Substitutions in a nanobody designed against L-rhamnose mutarotase

The target was L-rhamnose mutarotase: MSRLALHSRLIAGTEQSYEREHARVWPELITVMRAAGIDDWSIWRSGRDLFHLVECDDYEAAVARLADDPVDQRWQQHMSRFVEGFAQNADGGRTLRHVWTMSEQLG

The starting nanobody, numbered sequentially along its chain, was: QLQLVESGGGLVQAGGSLRLSCTASGSANFLGWFRQGPGKEREFVASIEVSDGTIYYVDSVKGRFTISRDNAKNTLYLQMNSLKSEDTAVYYCAAWIKKGPLNGWHWGKGTRVTVSS

Modelled complex:
Amino acid sequence: MSRLALHSRLIAGTEQSYEREHARVWPELITVMRAAGIDDWSIWRSGRDLFHLVECDDYEAAVARLADDPVDQRWQQHMSRFVEGFAQNADGGRTLRHVWTMSEQLG
Amino acid sequence: QLQLVESGGGLVQAGGSLRLSCTASGSANFLGWFRQGPGKEREFVASIEVSDGTIYYVDSVKGRFTISRDNAKNTLYLQMNSLKSEDTAVYYCAAWIKKGPLNGWHWGKGTRVTVSS
């Protein structure tokens, strides 16, 4: 099972609105995300910080498949009023640095 | 490479007008303006979708500010009319880029607008 972690930040004052928009994410968005290869996506919020856990074997390929998808485009426009974007590390990415997974040590 | 260069800021009296410009090099899905007032967090002002021209404004500027774009010059504008003291801020040109995990707004260095009473 391939998992990755992401960190994004909200525009100040949009925290509750962001949560309301995620009470029921568009079923058509879920359909195109799964077709692109994303198996699951969980989001946690602390203040303006969002932490994402994504289950996906090849996240770069999945994002590339979604790049021109019209449902994803509409969702991005909708989110652009709430989200500043994803945090960048020194190389301009992307995912949080993985440190440790218990099951990988056991196996 | 995305580059965003703002200009047109300055000092203006309340009730006056000012036009901001932004030269945007590179590709973006949305272009827009944010602002950050003294002691405040950066806030969204307006955006335009590059592909179809769809425009959105924050309520506090609707009817007073107009976002527009010159496609031939890759230049984004913000016409600000009926300016109020609360419009005093650094104004940032912004671009939303949908590229891999780097989805989000990218901002220029900003241009300062001061509205005096």
């Amino acid at each position: 099972m391939s998992r990755l972690a992401l960190h994004s930040r909200l525009i100040a004052g949009t925290e509750q609105s962001y949560e309301r928009e995620h009470a029921r994410v568009w079923p058509e968005l879920i359909t195109v995300m799964r077709a692109a290869g994303i198996d699951d996506w969980s989001i946690w919020r602390s203040g303006r910080d969002l932490f994402h856990l994504v289950e996906c074997d090849d996240y770069e390929a999945a994002v590339a498949r979604l790049a021109d998808d019209p449902v994803d485009q509409r969702w991005q426009q909708h989110m652009s009023r709430f989200v500043e974007g994803f945090a960048q590390n020194a190389d301009g990415g992307r995912t949080l640095r993985h440190v440790w997974t218990m099951s990988e040590q056991l196996g | 490479q995305l580059q965003l260069v703002e200009s047109g800021g300055g000092l203006v009296q309340a009730g006056g007008s000012l036009r901001l410009s932004c030269t945007a090099s590179g590709s973006a899905n949305f272009l827009g303006w944010f602002r950050q007032g003294p002691g405040k967090e950066r806030e969204f002002v307006a955006s335009i979708e590059v592909s179809d021209g769809t425009i959105y404004y924050v309520d506090s500027v609707k009817g007073r500010f107009t976002i527009s774009r010159d496609n031939a010059k890759n230049t984004l504008y913000l016409q600000m009319n009926s300016l109020k003291s609360e419009d005093t801020a650094v104004y940032y040109c912004a671009a939303w880029i949908k590229k891999g995990p780097l989805n989000g707004w990218h901002w220029g260095k900003g241009t300062r607008v001061t509205v005096s009473s």

All structures and outcomes were computed rather than measured, so each statement about binding is a prediction drawn from a modelled interface.

1. Binder Gly100, which only grazed target Val63, was changed to Met. Predicted binding was essentially unchanged, and the starting sequence remained the working design. Methionine brushed target Val63 and Arg94, apparently burying too little of its side chain to matter.

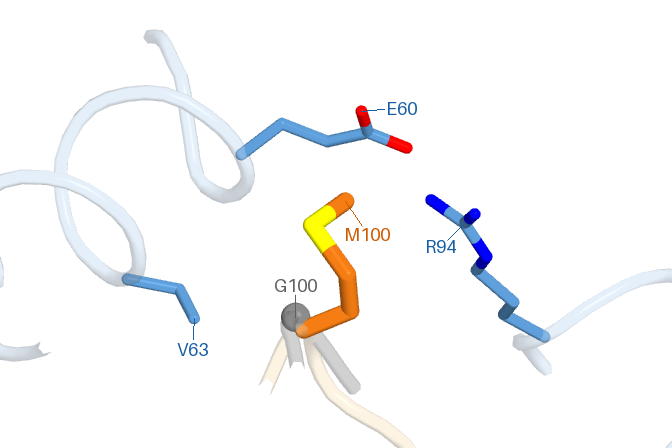
Gly100 to Met near target Glu60, Val63 and Arg94, with the old residue gray, the new side chain orange and target residues blue. Dashes in these pictures mark polar contacts in a single prediction; some don't hold up in repeat predictions, and the text doesn't count them.

2. The substitution Asn103 to Tyr replaced a binder residue in faint contact with target Gln76, Gly85 and Phe86. The mutant was predicted to bind about as tightly as the working design and was not kept. Tyrosine packed against target Gln76 and Phe86 and formed a main-chain hydrogen bond with the latter, but binder Lys98 lost its hold on target Ala67. Gain and loss may have cancelled.

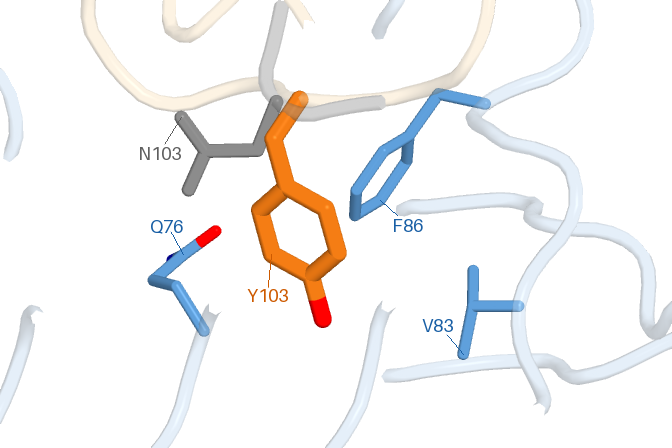
Asn103 to Tyr beside target Gln76, Val83 and Phe86.

3. Binder Lys98 was changed to Ile. The lysine had formed a salt bridge with target Asp72, hydrogen-bonded to the backbone of Leu66 and Ala67, and rested on Ala67. Predicted to bind far more tightly, this mutant became the working design. Isoleucine lay against target Gln73, Gln76 and Gln77. Despite some lost packing elsewhere, binder Trp96 gained contacts with target Gln76 and Met79, and binder Leu102 with target His52. A compact, branched side chain probably suited this helical surface better than a flexible charge that is costly to remove from water.

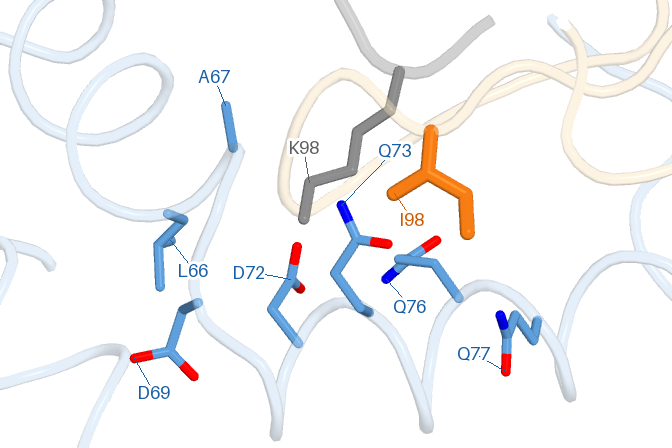
Lys98 to Ile among target Leu66, Ala67, Asp72, Gln73, Gln76 and Gln77.

4. Ile98 to His was combined with Gly104 to Val. Binder Ile98 had packed against target Gln73, Gln76 and Gln77, while the glycine skimmed target Glu84 and Gly85. The pair was predicted to bind much more weakly and was set aside. No reliable arrangement of the complex emerged, so contacts could not explain the loss, and neither substitution could be singled out.

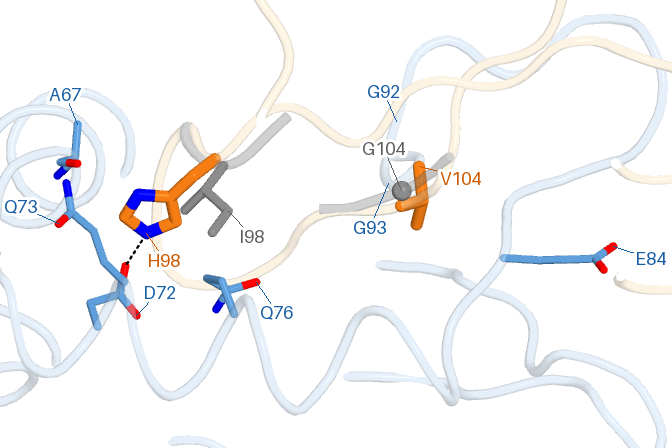
Ile98 to His and Gly104 to Val, with target residues including Gln73, Gln76 and Glu84.

5. Binder Asn29, in light contact with target Gln73 and Gln77, was changed to Thr. Predicted binding weakened sharply, and asparagine stayed. Threonine made no lasting target contact, binder Trp96 and Pro101 lost their hydrogen bonds to target Gln76, and the tryptophan left target Met79. This peripheral position may therefore have helped to seat the loop carrying those residues.

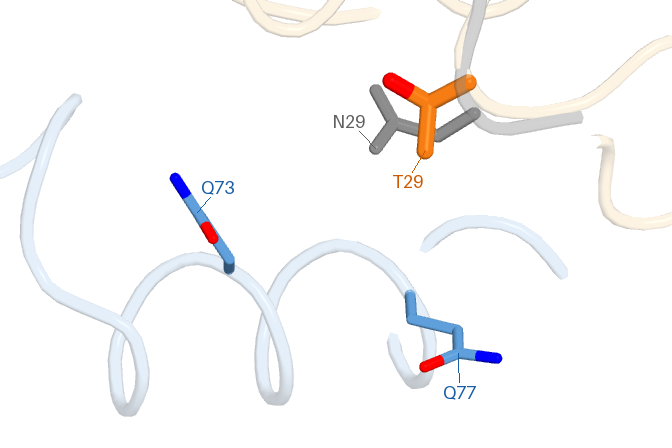
Asn29 to Thr near target Gln73 and Gln77.

6. Gly104 to Glu added a side chain where the binder scarcely met target Glu84 and Gly85. The mutant was predicted to bind more tightly and became the working design, now carrying Ile98 and Glu104. Glutamate lay on target Gly85 and formed a salt bridge with Arg94. Binder Leu102 exchanged target His52 for Arg94, and binder Pro101 left target Trp41. Pairing an acid with the arginine was the likeliest source of the gain.

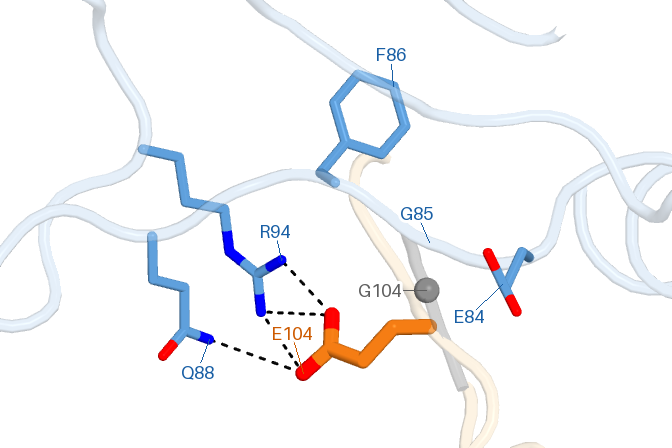
Gly104 to Glu beside target Glu84, Gly85, Phe86 and Arg94.

7. Binder Ile98, now resting on target Gln76 and Gln77, was changed to Pro. Much weaker binding was predicted, and isoleucine was retained. The complex could not be modelled with confidence. Proline restricts the backbone and lacks an amide hydrogen, so it may have distorted the loop.

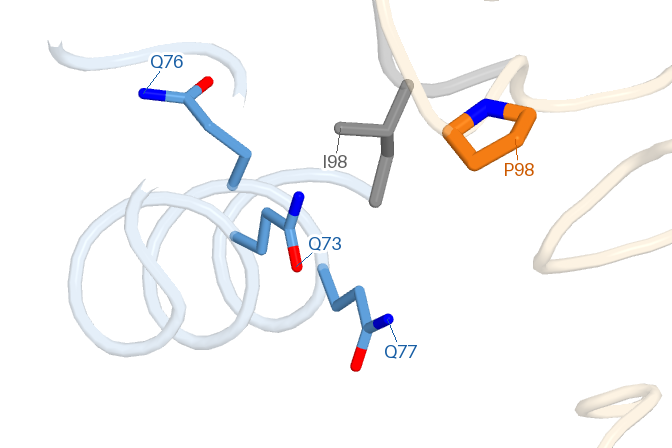
Ile98 to Pro beside target Gln73, Gln76 and Gln77.

8. Binder Trp105 was changed to Lys. The tryptophan had packed against target Ser80 and Glu84, hydrogen-bonded to the Ser80 backbone, and paired its main chain with that of Glu84. The mutant was predicted to bind far more weakly and was dropped. Its placement was uncertain, but a flexible, charged chain presumably could not replace the broad indole ring.

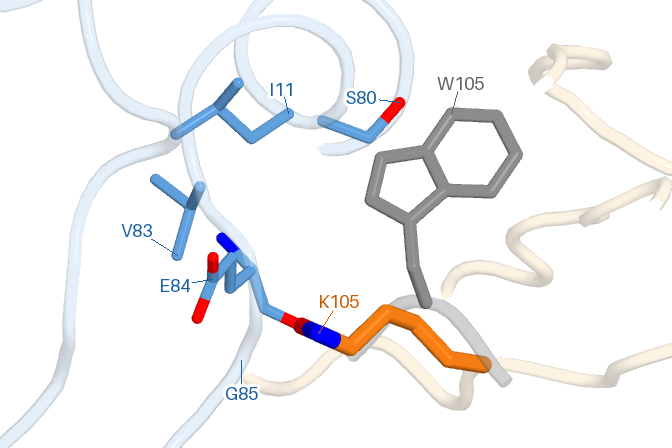
Trp105 to Lys near target Ile11, Ser80, Val83 and Glu84.

9. Trp105 to Asn altered the same binder contact with target Ser80 and Glu84. Predicted binding again fell steeply, leaving the working design unchanged. No dependable pose was found. Asparagine, like lysine, can donate hydrogen bonds, which suggested that the size and shape of tryptophan mattered as well.

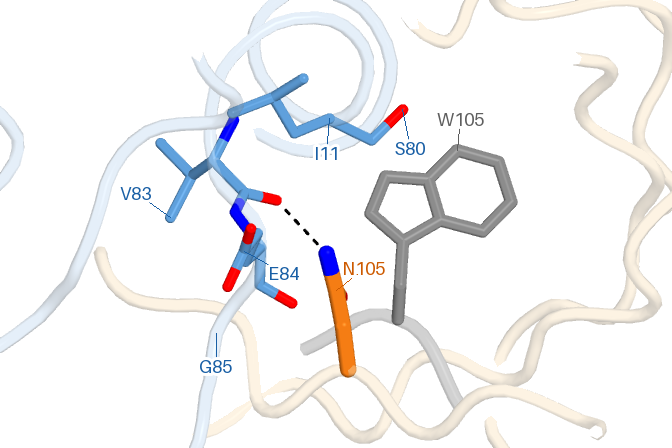
Trp105 to Asn near target Ile11, Ser80, Val83 and Glu84.

10. Binder Trp96, which hydrogen-bonded to the backbone of target Gln76 and covered Met79, Ser80 and Val83, was changed to Phe. This mutant was predicted to bind much more weakly and was discarded. Phenylalanine reached only target Ser80. Binder Pro101 regained target Trp41 but lost its bond to Gln76, and binder Leu102 left target Leu6 and Trp41. A smaller ring without the indole NH seemed unable to anchor the loop.

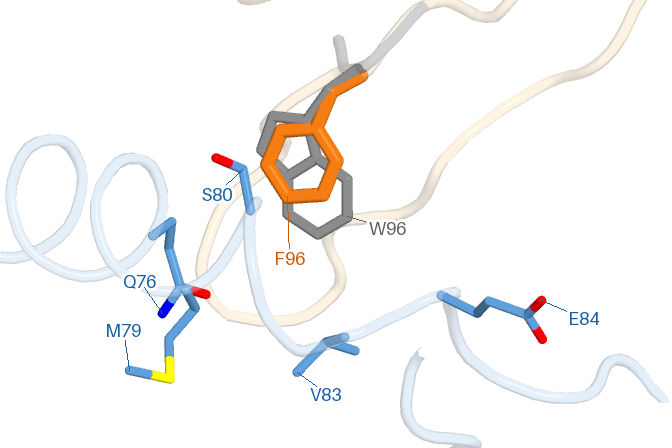
Trp96 to Phe among target Gln76, Met79, Ser80 and Val83.

11. Binder Asn103, which by this stage hydrogen-bonded to target Gln76, was changed to Leu. The prediction was for far weaker binding, so asparagine remained. The mutant could not be placed reliably. Leucine is similar in size but nonpolar, making loss of the hydrogen bond a plausible cause.

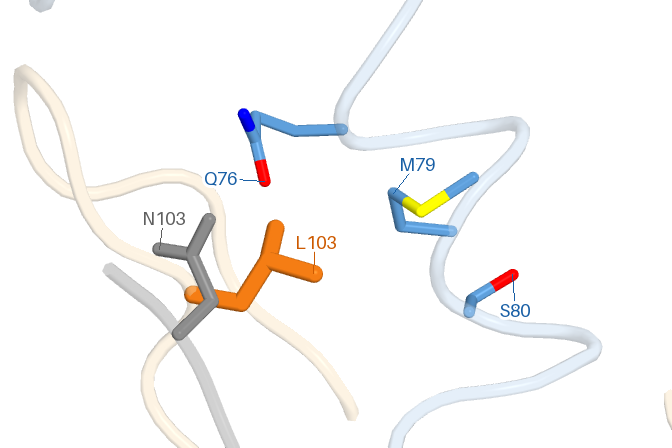
Asn103 to Leu, laid onto the working design's pose, with target Gln76, Met79 and Ser80.

12. Asn103 to Val replaced the same binder partner of target Gln76. It too was predicted to bind much more weakly and was rejected. No trustworthy pose emerged, though valine likewise lacks a polar side chain. Tyrosine had been tolerated, but it brought contacts of its own and was tried before the asparagine had formed this bond.

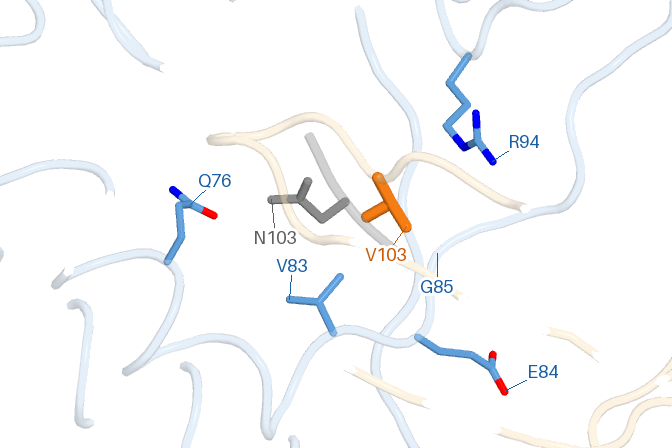
Asn103 to Val near target Gln76, Val83, Glu84 and Gly85.

13. Binder Pro101 was changed to Asp. Proline had sat against target Val63 and Leu66, its backbone hydrogen-bonded to Gln76. Predicted affinity dropped greatly, and proline was kept. The complex was too uncertain to interpret, but aspartate would both relax the backbone and bring a charge to a nonpolar patch.

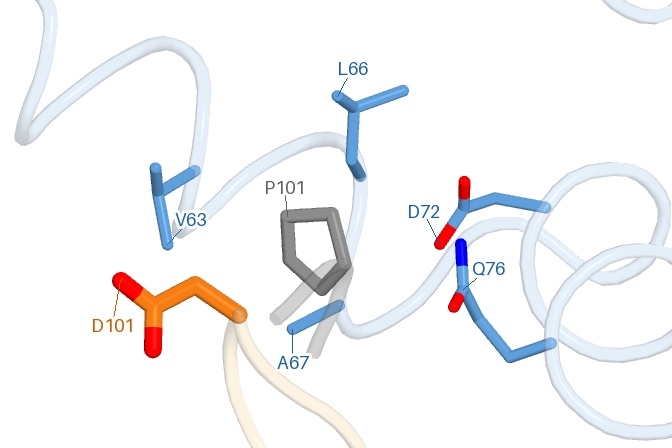
Pro101 to Asp, laid onto the working design's pose, with target Val63, Leu66, Asp72 and Gln76.

14. Gly100 to Tyr was paired with Pro101 to Ala. The binder's glycine had grazed target Ala67, Asp72 and Gln76, and its proline had engaged target Val63, Leu66 and Gln76. The mutant, predicted to bind far more weakly, was not carried forward. It gave no convincing pose. Added bulk or loss of the proline ring could have unsettled the turn, but their effects could not be separated.

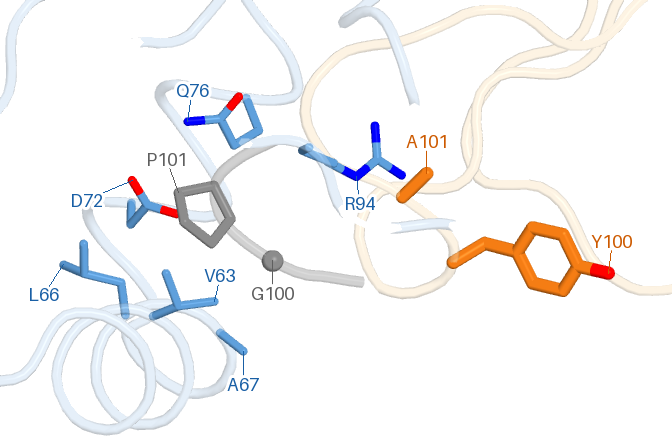
Gly100 to Tyr and Pro101 to Ala, laid onto the working design's pose, with target Val63, Leu66, Ala67, Asp72 and Gln76.

15. Binder Leu102, nestled among target Leu6, Trp41, Phe86 and Arg94, was changed to Glu. Binding was predicted to be much weaker, and leucine stayed. Glutamate hydrogen-bonded to target Tyr59 and lay against it and Arg94, giving up the other partners, while binder Pro101 lost its bond to target Gln76. The new polar contact probably could not repay the lost hydrophobic burial.

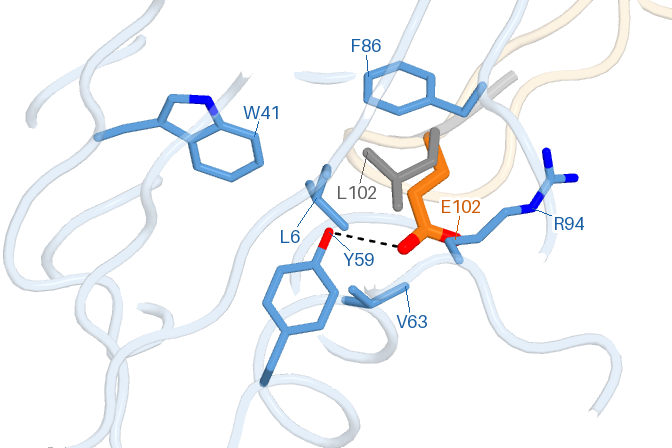
Leu102 to Glu among target Leu6, Trp41, Tyr59, Phe86 and Arg94.

16. Ile98 to Asn was made together with Leu102 to Trp. The binder's isoleucine had touched target Gln76 and Gln77, and its leucine target Leu6, Trp41, Phe86 and Arg94. The pair was predicted to bind far more weakly and was dropped. Asparagine kept only Gln76, and tryptophan traded Trp41 for target Tyr59. Despite gains nearby, binder Pro101 lost contacts with target Leu66 and Gln76, as did binder Trp105 its packing against target Ser80. The loop may have shifted, through either substitution or both.

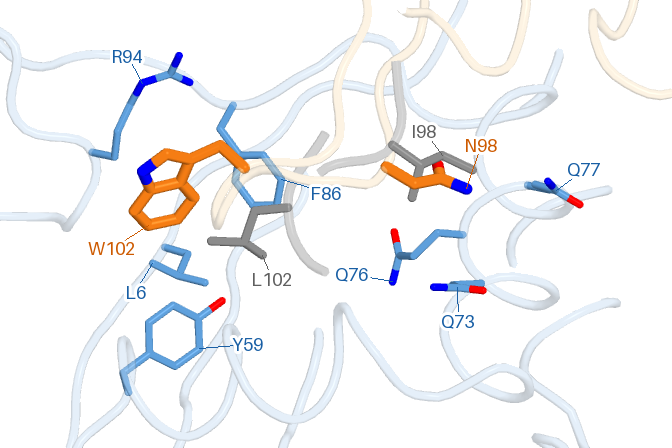
Ile98 to Asn and Leu102 to Trp, with target Leu6, Tyr59, Gln76, Gln77, Phe86 and Arg94.

17. Ile98 to Leu exchanged the binder residue lying on target Gln76 and Gln77 for its isomer. A large loss of binding was predicted, and the working design stood. Leucine touched both glutamines and also target Gln73, so the contacts did not explain the result. Isoleucine's branching next to the backbone may have favored the loop's bound shape.

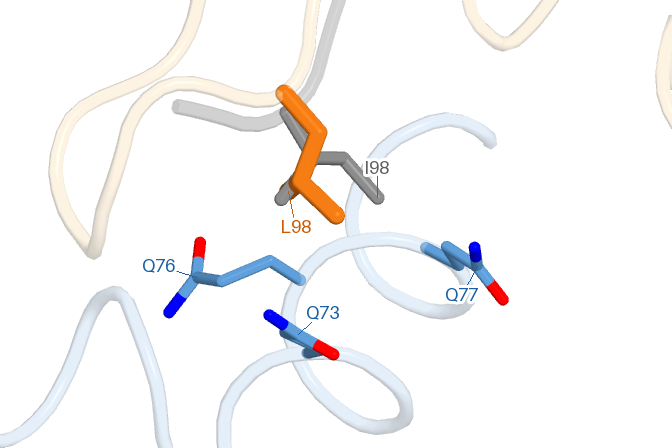
Ile98 to Leu beside target Gln73, Gln76 and Gln77.

18. Binder Ile97, which had no persistent contact with the target, was changed to Thr. The mutant was predicted to bind much more weakly and was not retained. Threonine made no stable contact either, leaving the loss unexplained at the interface. Isoleucine may have supported the loop from within the nanobody.

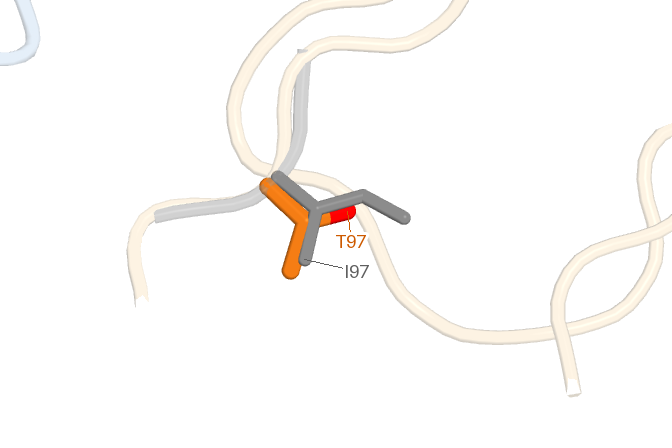
Ile97 to Thr, with no target residue close enough to be drawn.

19. Phe30 to Asn was combined with Glu49 to Ser. The binder's phenylalanine had packed against target Gln77 and Ser80, while its glutamate only brushed Gln77. This mutant was predicted to bind more tightly, and both substitutions were kept. Asparagine hydrogen-bonded to target Gln77 and Ser80, and serine to Gln77. Binder Trp96, Pro101 and Leu102 gained packing against target Gln76, Trp41 and His52, respectively, although the leucine left Arg94. Small polar groups plausibly suited this polar helix face, but neither substitution was tested alone.

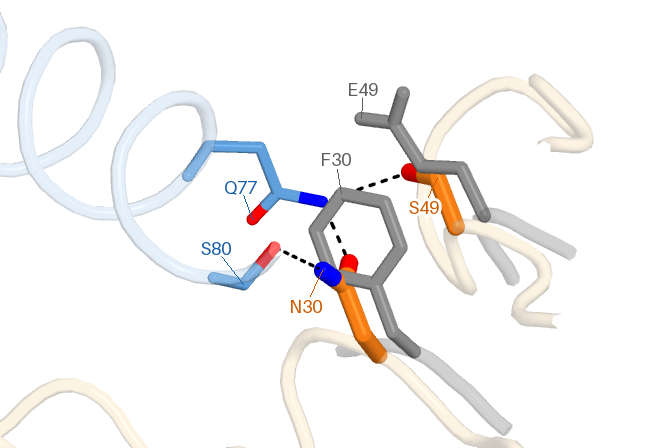
Phe30 to Asn and Glu49 to Ser beside target Gln77 and Ser80.

The best design overall carried Phe30 to Asn, Glu49 to Ser, Lys98 to Ile and Gly104 to Glu. Its interface was modelled with confidence, and it was predicted to bind far more tightly than the starting nanobody. Its sequence was: QLQLVESGGGLVQAGGSLRLSCTASGSANNLGWFRQGPGKEREFVASISVSDGTIYYVDSVKGRFTISRDNAKNTLYLQMNSLKSEDTAVYYCAAWIIKGPLNEWHWGKGTRVTVSS

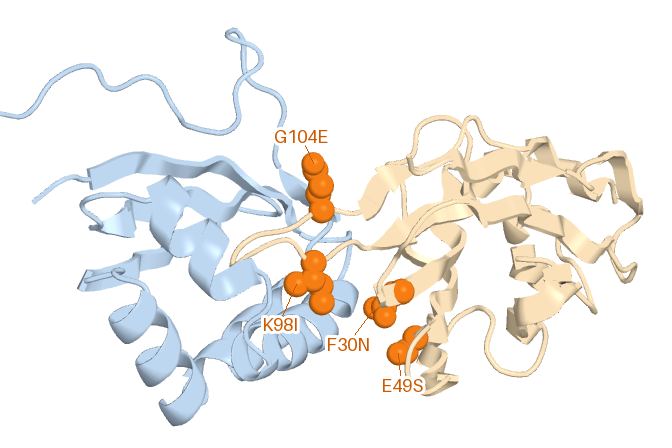
The final complex, with the target pale blue, the binder pale orange and side chains that differ from the start as orange spheres.

Taken together, the predictions favored an interface carried by binder residues 96 to 105. Tryptophans at 96 and 105 combined broad packing with hydrogen bonds to the target backbone between Gln76 and Glu84, and isoleucine at 98 fitted against the target's helical glutamines. Binder Pro101 and Leu102 covered the hydrophobic surface of target Leu6, Trp41, Val63, Leu66 and Phe86. Around this core, the models preferred matched polar groups: asparagine at 103 for target Gln76, glutamate at 104 for target Arg94 and, as a pair, asparagine at 30 and serine at 49 for target Gln77 and Ser80. In the binder, they disfavored smaller replacements for either tryptophan, acids at 101 or 102, aliphatic residues at 103, lysine or proline at 98, and even modest changes to Asn29, Ile97 or Ile98.